# Shaping a nanobody for the active site of SixA

A catalytic histidine, flanked by arginines, marks the active site of the bacterial phosphohistidine phosphatase SixA, the target here. All structures are models, and whether a substitution strengthens, weakens or maintains binding is judged by computation, not measurement.

Target sequence: MDVFLMRHGFAEDVGGKIKTDFDRPLTGEGVKLVQAEARGLKRLDIRFNVIMSSPLVRAKQTAEAVAEVLGHKKVVVCDGLAIPASTAELMQAFKPFQMDYSVLLVGHMPDVGRLAGFFMGVPRLAIPFKKGAICKIEVERIHPSPSGEIRWFMTPRQLKFIGES

Starting nanobody: QVQLVETGGGLVQPGGSLKLSCAASGSLLGIAAVGWYRQAPGKQRELVATMSSYRPGVSEDSVKGRFTISRDNAKNTVYLQMNSLKPEDTAVYYCNAWTDDDEYEEYWGQGTQVTVSS

Co-folded model of the target and the binder:
């Protein structure tokens, strides 16, 4: 199974019409950058069986922008990717997935960095993600607990350059 | 930038209660999550409770049913209500907040001592 971990893109701050952290949307520039990253993923021939997102607005919009560029029909909301994340809730969502799936997970720091360690079977490991960064982990086993290895980690700038070539 | 200051620590008998307060210098509405941690002498700092705009508050198993995190956004204050206190709850308690903005940033208070003793 290929698990891709993504931190949401650049988001607006709370203020004006934006009342809470939950409601913070992507900035216009944040949307454009995520779309450019998704073109990079498309250039790499990356496709997903499932795209899952945190319920928070900025994460949903990130996942939806990726899905639109890649021609995916649906983003699935998963409470296990919220703030704070829950590996128990996330693993429940993984139960119907086949081991040949590619899955994109869109979430938040610090939890997406800790989820990288979780999927590698190194639970104390945490990887820092910039907004829009994407990590690919090749997962060999999901049950009884995940085990896998990191294949790559890319910044938004790197993915954008790939998509422009 | 957010500055955090804890108050409400002290000496209390086993079975007693305390309410810790954490005053923030900035608005808590823009903070992704807040939490309480504790550190006993010679031990690692451990999470006690967290909350966010999405999750109403979760206490860790070691204190579940006894400790409750809450916040008052109008006062920019986070609370930890501690009931049925035990000697093993003796620690320095830290308020913590983090952002999910352009850079991941974590803010810590200086801590307040809680001592549970006869």
């Amino acid at each position: 199974m290929d698990v891709f971990l993504m931190r949401h893109g650049f988001a607006e701050d709370v203020g004006g019409k934006i009342k809470t952290d939950f409601d913070r949307p992507l900035t216009g520039e944040g949307v454009k950058l995520v779309q450019a990253e998704a073109r990079g993923l498309k250039r790499l021939d990356i496709r997903f069986n499932v795209i899952m997102s945190s319920p928070l607005v900025r994460a949903k919009q990130t996942a939806e922008a990726v899905a639109e560029v890649l021609g995916h029909k649906k983003v699935v909301v998963c409470d296990g990717l919220a703030i704070p994340a829950s590996t128990a809730e996330l693993m429940q969502a993984f139960k119907p997935f086949q081991m040949d799936y590619s899955v994109l997970l869109v979430g938040h720091m610090p939890d997406v960095g800790r989820l990288a360690g979780f999927f590698m079977g190194v639970p104390r490991l945490a990887i820092p993600f910039k907004k829009g960064a994407i990590c690919k982990i090749e997962v060999e086993r999901i049950h009884p607990s995940p085990s896998g290895e990191i294949r790559w980690f890319m910044t938004p700038r790197q993915l954008k350059f790939i998509g422009e070539s | 930038q957010v500055q955090l200051v804890e108050t409400g620590g002290g000496l209390v008998q086993p079975g007693g209660s305390l309410k810790l307060s954490c005053a923030a210098s900035g608005s808590l509405l823009g903070i992704a999550a807040v939490g309480w941690y504790r550190q006993a002498p010679g031990k690692q700092r451990e999470l006690v409770a967290t909350m966010s705009s999405y999750r109403p508050g979760v206490s860790e198993d070691s204190v579940k049913g006894r400790f409750t995190i809450s916040r008052d956004n109008a006062k920019n204050t986070v609370y930890l209500q501690m009931n049925s206190l035990k000697p093993e709850d003796t620690a320095v308690y830290y308020c913590n907040a983090w952002t999910d903005d352009d850079e991941y940033e974590e803010y810590w208070g200086q801590g307040t001592q809680v001592t549970v003793s006869s």

Numbering runs sequentially along each chain, without an antibody scheme. Substitutions are always in the nanobody. Each variant is built from and compared with the reference, the best design so far.

## 1. What do D100W, D101Y and Y104H do together?

Result: Predicted affinity falls steeply, and the reference stays.

In the starting CDR3, D100 forms salt bridges with SixA's R7 and R58 and hydrogen-bonds to its H8 and H108. The backbone of D101 bonds to the target's R7 and K131, while Y104 rests on its M109 and P110. The variant has no reliable pose. Replacing two acids with aromatic rings probably suits this phosphate-binding pocket poorly, though no single substitution can be blamed.

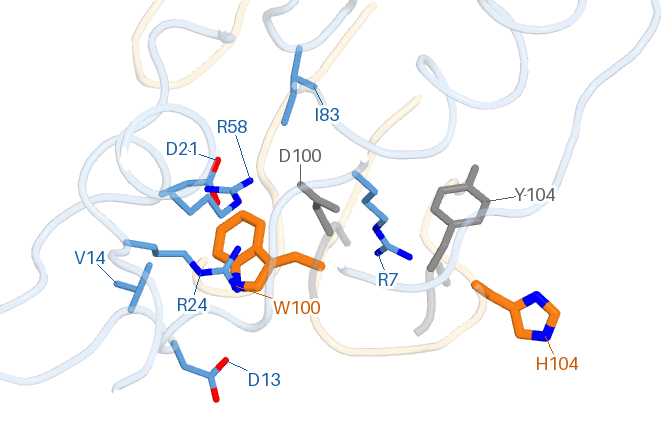
D100W and Y104H with target R7, R24 and R58, showing old side chains in gray, new ones in orange and target residues in blue. These views use one predicted model apiece and draw its polar contacts as dashes; the text goes by what most predictions agree on, which may be fewer bonds.

## 2. How does T50Y fare?

Result: It is predicted to be neutral and is not kept.

T50 in CDR2 only grazes SixA's P84, whereas tyrosine packs against it. Aromatic rings often pair well with proline, but this contact alone seems to add little.

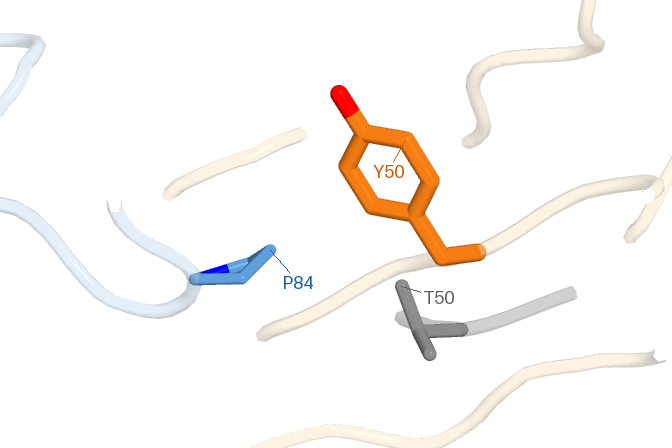
T50Y beside target P84.

## 3. What happens with T50Y, R55Y and W98Y?

Result: The combination is predicted to boost binding and becomes the reference.

Y50 again meets SixA's P84. At CDR2 position 55, tyrosine gives up arginine's salt bridge to target E89 and its hydrogen bond to the P84 backbone. It keeps the bond to the D79 backbone and adds A82 to its packing against I83 and P84. In CDR3, W98 lay against target P110, and Y98 reaches I83 too. These rings plausibly suit the nonpolar surface, but the gain belongs to the set.

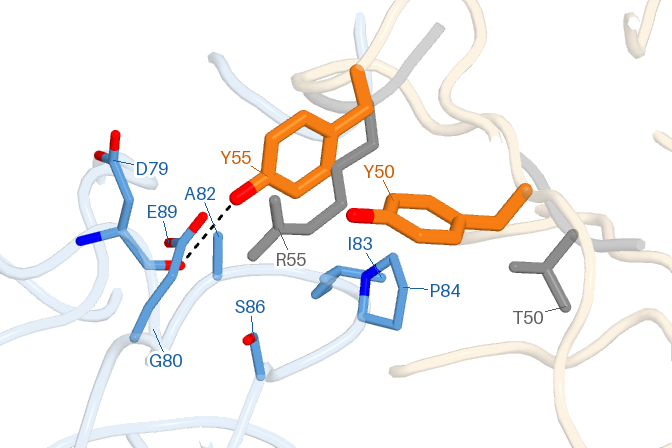
R55Y and T50Y with target D79, A82, I83, P84 and E89.

## 4. What follows from Y50L, Y54W and D102W?

Result: This variant is expected to reduce affinity sharply and is set aside.

In the reference, Y54 of CDR2 nestles among SixA's F22, P55, L56, D79 and A82, hydrogen-bonding to D79. Y50 covers target P84, and D102 merely brushes F10 and K131. Tryptophan may be too large for the Y54 niche, but without a dependable model the three effects cannot be separated.

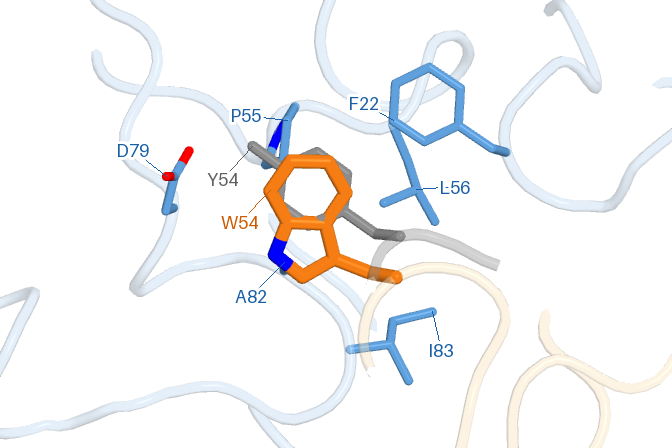
Y54W among target F22, P55, L56, D79 and A82.

## 5. What is the effect of D100Q?

Result: It is predicted to be strongly deleterious, so D100 stays.

Glutamine loses the salt bridges to SixA's R7 and R58 and the hydrogen bonds to H8 and H108. Instead it touches target D21 and bonds through its backbone to R24. The nanobody's D101 also loses its bond to R7, while D102 gains one to K131 but comes near the like-charged target D13. The pocket appears to need a negative charge, much like the phosphate it normally holds.

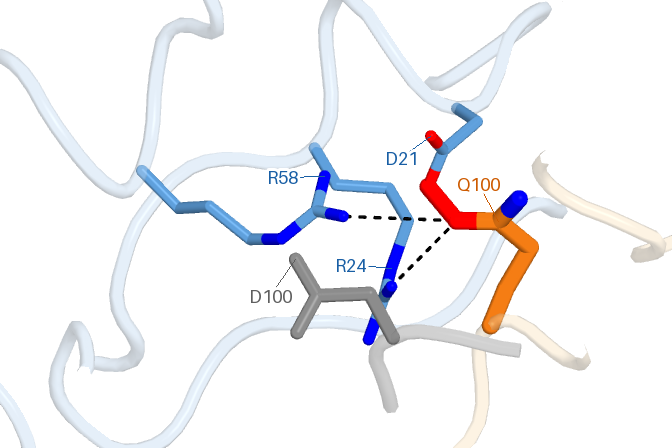
D100Q with target D21, R24 and R58, the old binder overlaid on the new pose.

## 6. Where does Y104L lead?

Result: Predicted affinity holds level, and the reference is unchanged.

Y104 has no consistent target contact in this reference. Leucine packs against SixA's M109, and the nanobody's S53 picks up target D21. Neither addition registers, suggesting that position 104 is peripheral.

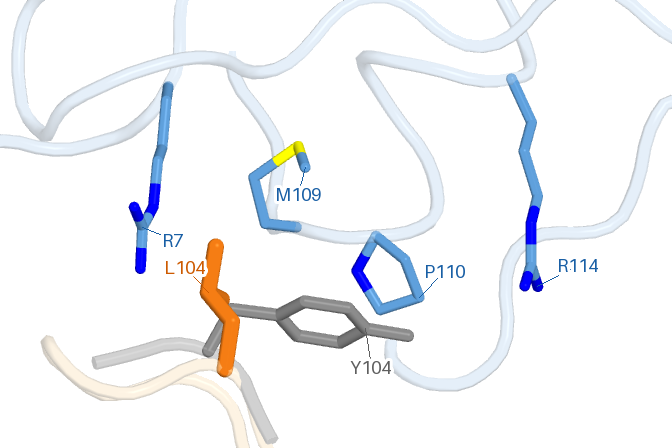
Y104L with target R7, M109, P110 and R114.

## 7. How does Y98F compare?

Result: It is predicted to diminish binding, and Y98 is retained.

Phenylalanine still lies against SixA's P110 but no longer reaches I83. Since only the hydroxyl is removed, that group probably extends the side chain's reach or helps position the ring.

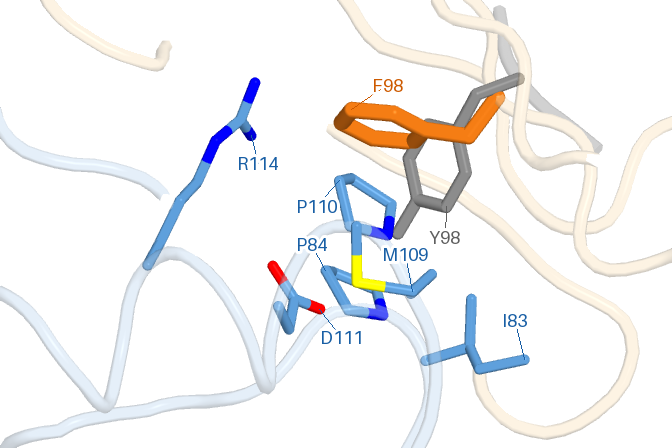
Y98F with target I83, P84, P110 and D111.

## 8. What do Y50T, Y98E and D102S do together?

Result: Predicted affinity drops a long way, and none is kept.

The variant removes the rings that cover SixA's P84, I83 and P110, along with the lightly engaged D102. No convincing complex emerges. Glutamate at 98 is a plausible culprit, since it would put a charge against nonpolar residues and near target D111, but it is not tested alone.

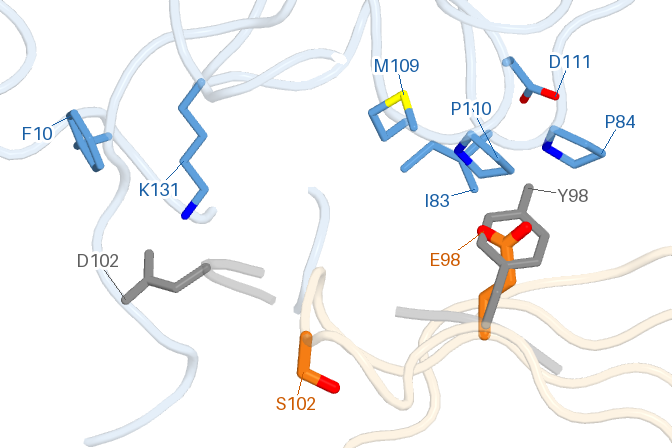
Y98E and D102S with target I83, P110, D111 and K131, the variant overlaid on the earlier design's pose.

## 9. What comes of A32K, Y50V and S53L?

Result: The set is predicted to be highly deleterious and is dropped.

In the reference, A32 of CDR1 touches SixA's I83, Y50 meets P84, and S53 of CDR2 hydrogen-bonds to the F22 backbone. Leucine cannot make that side-chain bond, and lysine brings length and charge beside a hydrophobic residue. Either could matter, but the variant's placement is too uncertain to tell.

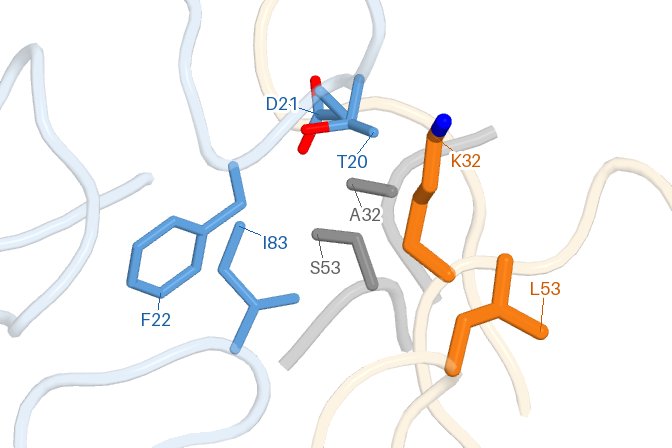
A32K and S53L with target D21, F22 and I83.

## 10. What happens with Y54R?

Result: It is expected to reduce affinity greatly, so Y54 stays.

Arginine could in principle pair with SixA's D79, yet the model finds no credible pose. Tyrosine likely succeeds by doing two jobs: bonding to D79 and fitting a flat ring among target F22, P55, L56 and A82.

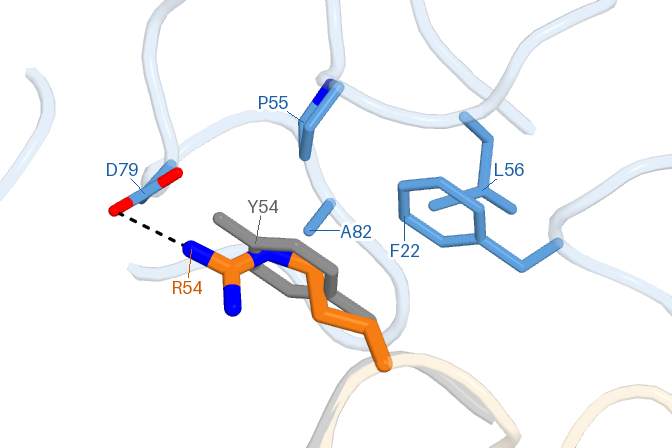
Y54R among target F22, P55, L56, D79 and A82.

## 11. What is the effect of Y55R?

Result: This reversion is predicted to be neutral, and Y55 remains.

Arginine regains the salt bridge to SixA's E89 and the bond to the P84 backbone. It loses A82 packing, and the nanobody's E106 loses its salt bridge to target R114. Both side chains bond to the D79 backbone and cover I83 and P84, which may be what counts. By inference, the gain in variant 3 owes more to W98Y, perhaps together with T50Y.

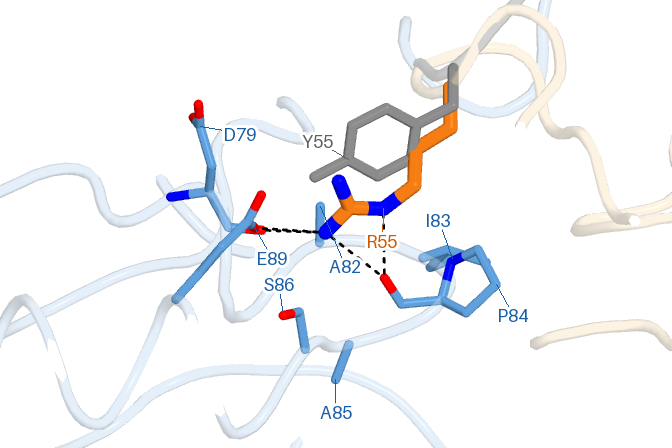
Y55R with target D79, I83, P84 and E89.

## 12. How do S53P, Y54H and Y55V fare?

Result: Together they are predicted to diminish binding severely and are not adopted.

All three original CDR2 residues hydrogen-bond to SixA, S53 at F22 and both tyrosines at D79. Proline and valine lack polar side chains, and histidine is shorter than tyrosine. The variant cannot be placed reliably, perhaps because the loop loses several holds at once.

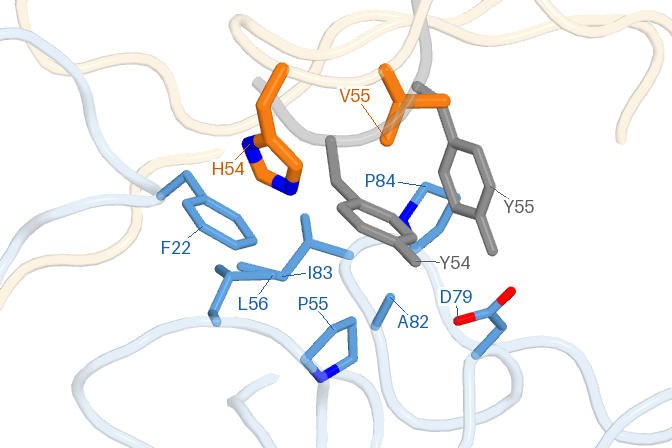
Y54H and Y55V with target F22, D79, I83 and P84, the variant overlaid on the earlier design's pose.

## 13. What follows from S52Y, Y54R and Y55V?

Result: Predicted affinity falls heavily, leaving the reference in place.

S52 in CDR2 sits against SixA's I83 and bonds to its backbone, where tyrosine may be too bulky. The variant also removes both rings beside target D79 and yields no trustworthy pose. Y54R is already very costly alone, so this says little about the other two substitutions.

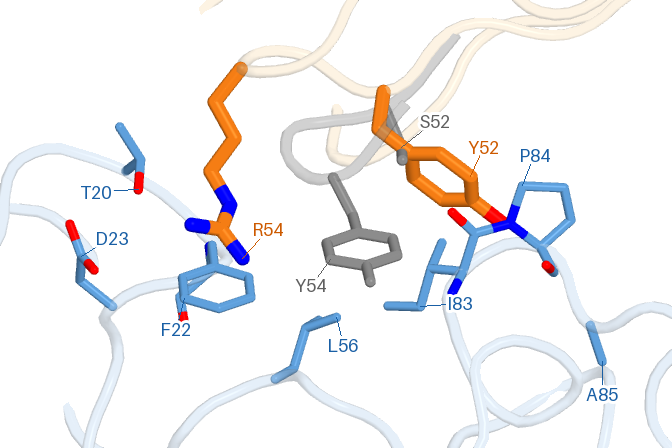
Y54R and S52Y with target F22, L56 and I83, the variant overlaid on the earlier design's pose.

## 14. Where does A32V lead?

Result: It is expected to enhance affinity greatly and becomes the reference.

Alanine touches only SixA's I83, while valine spans I83 and D21. Elsewhere in the nanobody, Y98 gains packing with target D111 and D102 bonds to the K131 backbone, although Y55 leaves A82. The two added methyl groups probably fill a gap and help seat the neighboring loops.

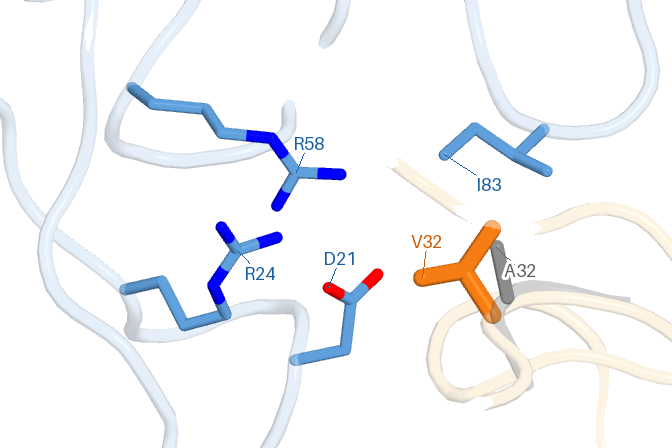
A32V with target D21, R24, R58 and I83.

## 15. What do Y50T, Y55G and E105G do together?

Result: They are predicted to be very deleterious, and the reference stands.

Threonine still touches SixA's P84, but neither glycine makes a lasting contact. Gone are Y55's hold on target D79, I83 and P84 and, in CDR3, E105's salt bridge to R7 and packing against M109 and P110. The nanobody shifts, gaining a few contacts but pulling V32 off target I83 and S53 off F22. Stripping side chains from two loops likely unseats it.

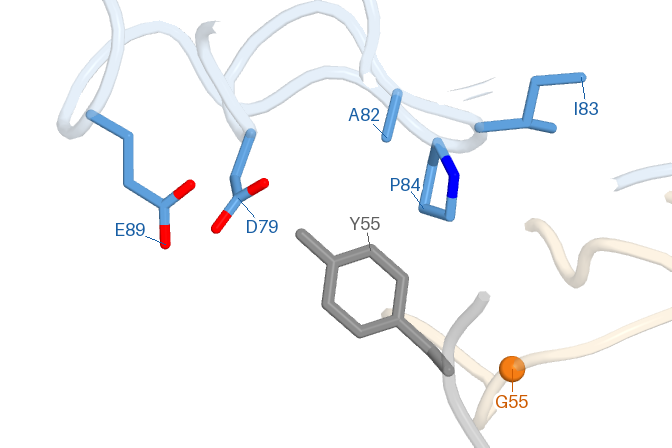
Y55G with target D79, I83 and P84.

## 16. How does S53T compare?

Result: Predicted affinity falls markedly, so S53 stays.

Serine packs against SixA's D21 and F22 and bonds to the F22 backbone. Threonine keeps a hydroxyl but holds none of these contacts. The pose moves, V32 leaves target D21, and Y54 loses P55 and its bond to D79. There seems to be no room for the extra methyl group.

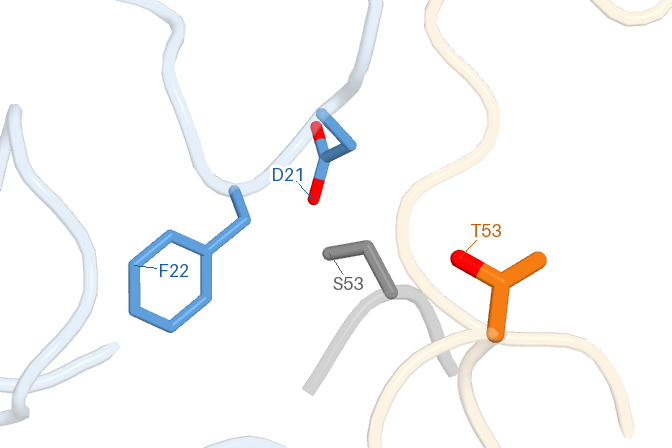
S53T beside target D21 and F22.

## 17. What comes of S52T, S53D and Y55V?

Result: The variant is expected to reduce affinity substantially and is not kept.

T52 only skims SixA's I83, losing serine's bond to its backbone. D53 trades target F22 for T20 and the D21 backbone, and V55 makes no sustained contact. The unchanged Y54 loses target P55, L56 and its D79 bond, suggesting that it relies on its neighbors for positioning.

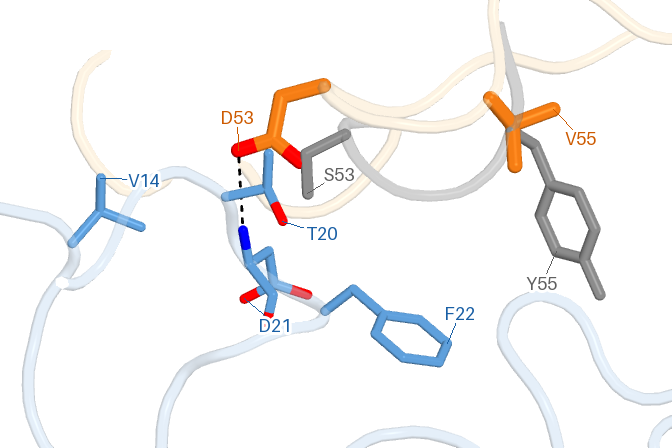
S53D and Y55V with target T20, D21 and F22, the old binder overlaid on the new pose.

## 18. What happens with V32I?

Result: It is predicted to be neutral, and V32 remains.

Isoleucine packs against SixA's D21 and I83 just as valine does. The extra carbon apparently fits but finds nothing new to touch.

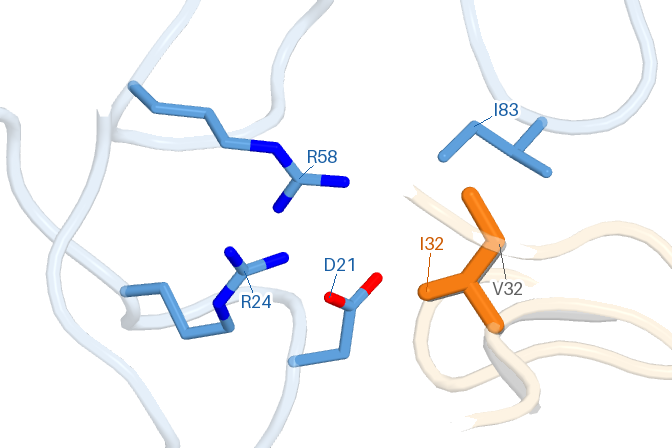
V32I with target D21, R24, R58 and I83.

## The best design

Variant 14 is the best overall. It carries A32V, T50Y, R55Y and W98Y, has a confidently modelled interface, and is predicted to bind far better than the start.

Final nanobody: QVQLVETGGGLVQPGGSLKLSCAASGSLLGIVAVGWYRQAPGKQRELVAYMSSYYPGVSEDSVKGRFTISRDNAKNTVYLQMNSLKPEDTAVYYCNAYTDDDEYEEYWGQGTQVTVSS

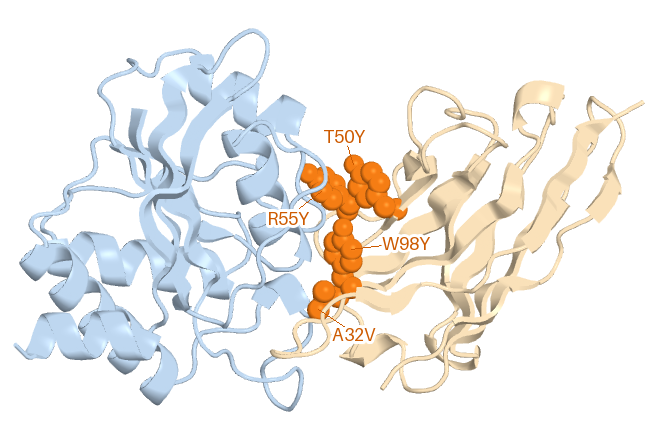
The final complex, with the target in pale blue, the binder in pale orange and side chains that differ from the start as orange spheres.

## What SixA wants from a binder

The predictions favor an acidic CDR3 at the active site. In the best design, D100 pairs with SixA's R7, R24, R58 and K131 and bonds to H8. D102 and E105 also pair with target R7, and E106 with R114. Tyrosine is preferred at 98, where it covers target P84 and P110 and bonds to D111.

In CDR2, they favor Y54 in the niche by SixA's F22 and D79, with small serines at 52 and 53 bonding to the target backbone. Position 55 accepts tyrosine or arginine, both long enough to cover I83 and P84 and reach D79. In CDR1, valine or isoleucine at 32 bridges target D21 and I83. Positions 50 and 104 appear more forgiving.

The models argue against neutralizing D100, putting arginine at 54, enlarging S53 or removing the hydroxyl of Y98. Short side chains at 55 also look risky, though they appear only alongside other substitutions.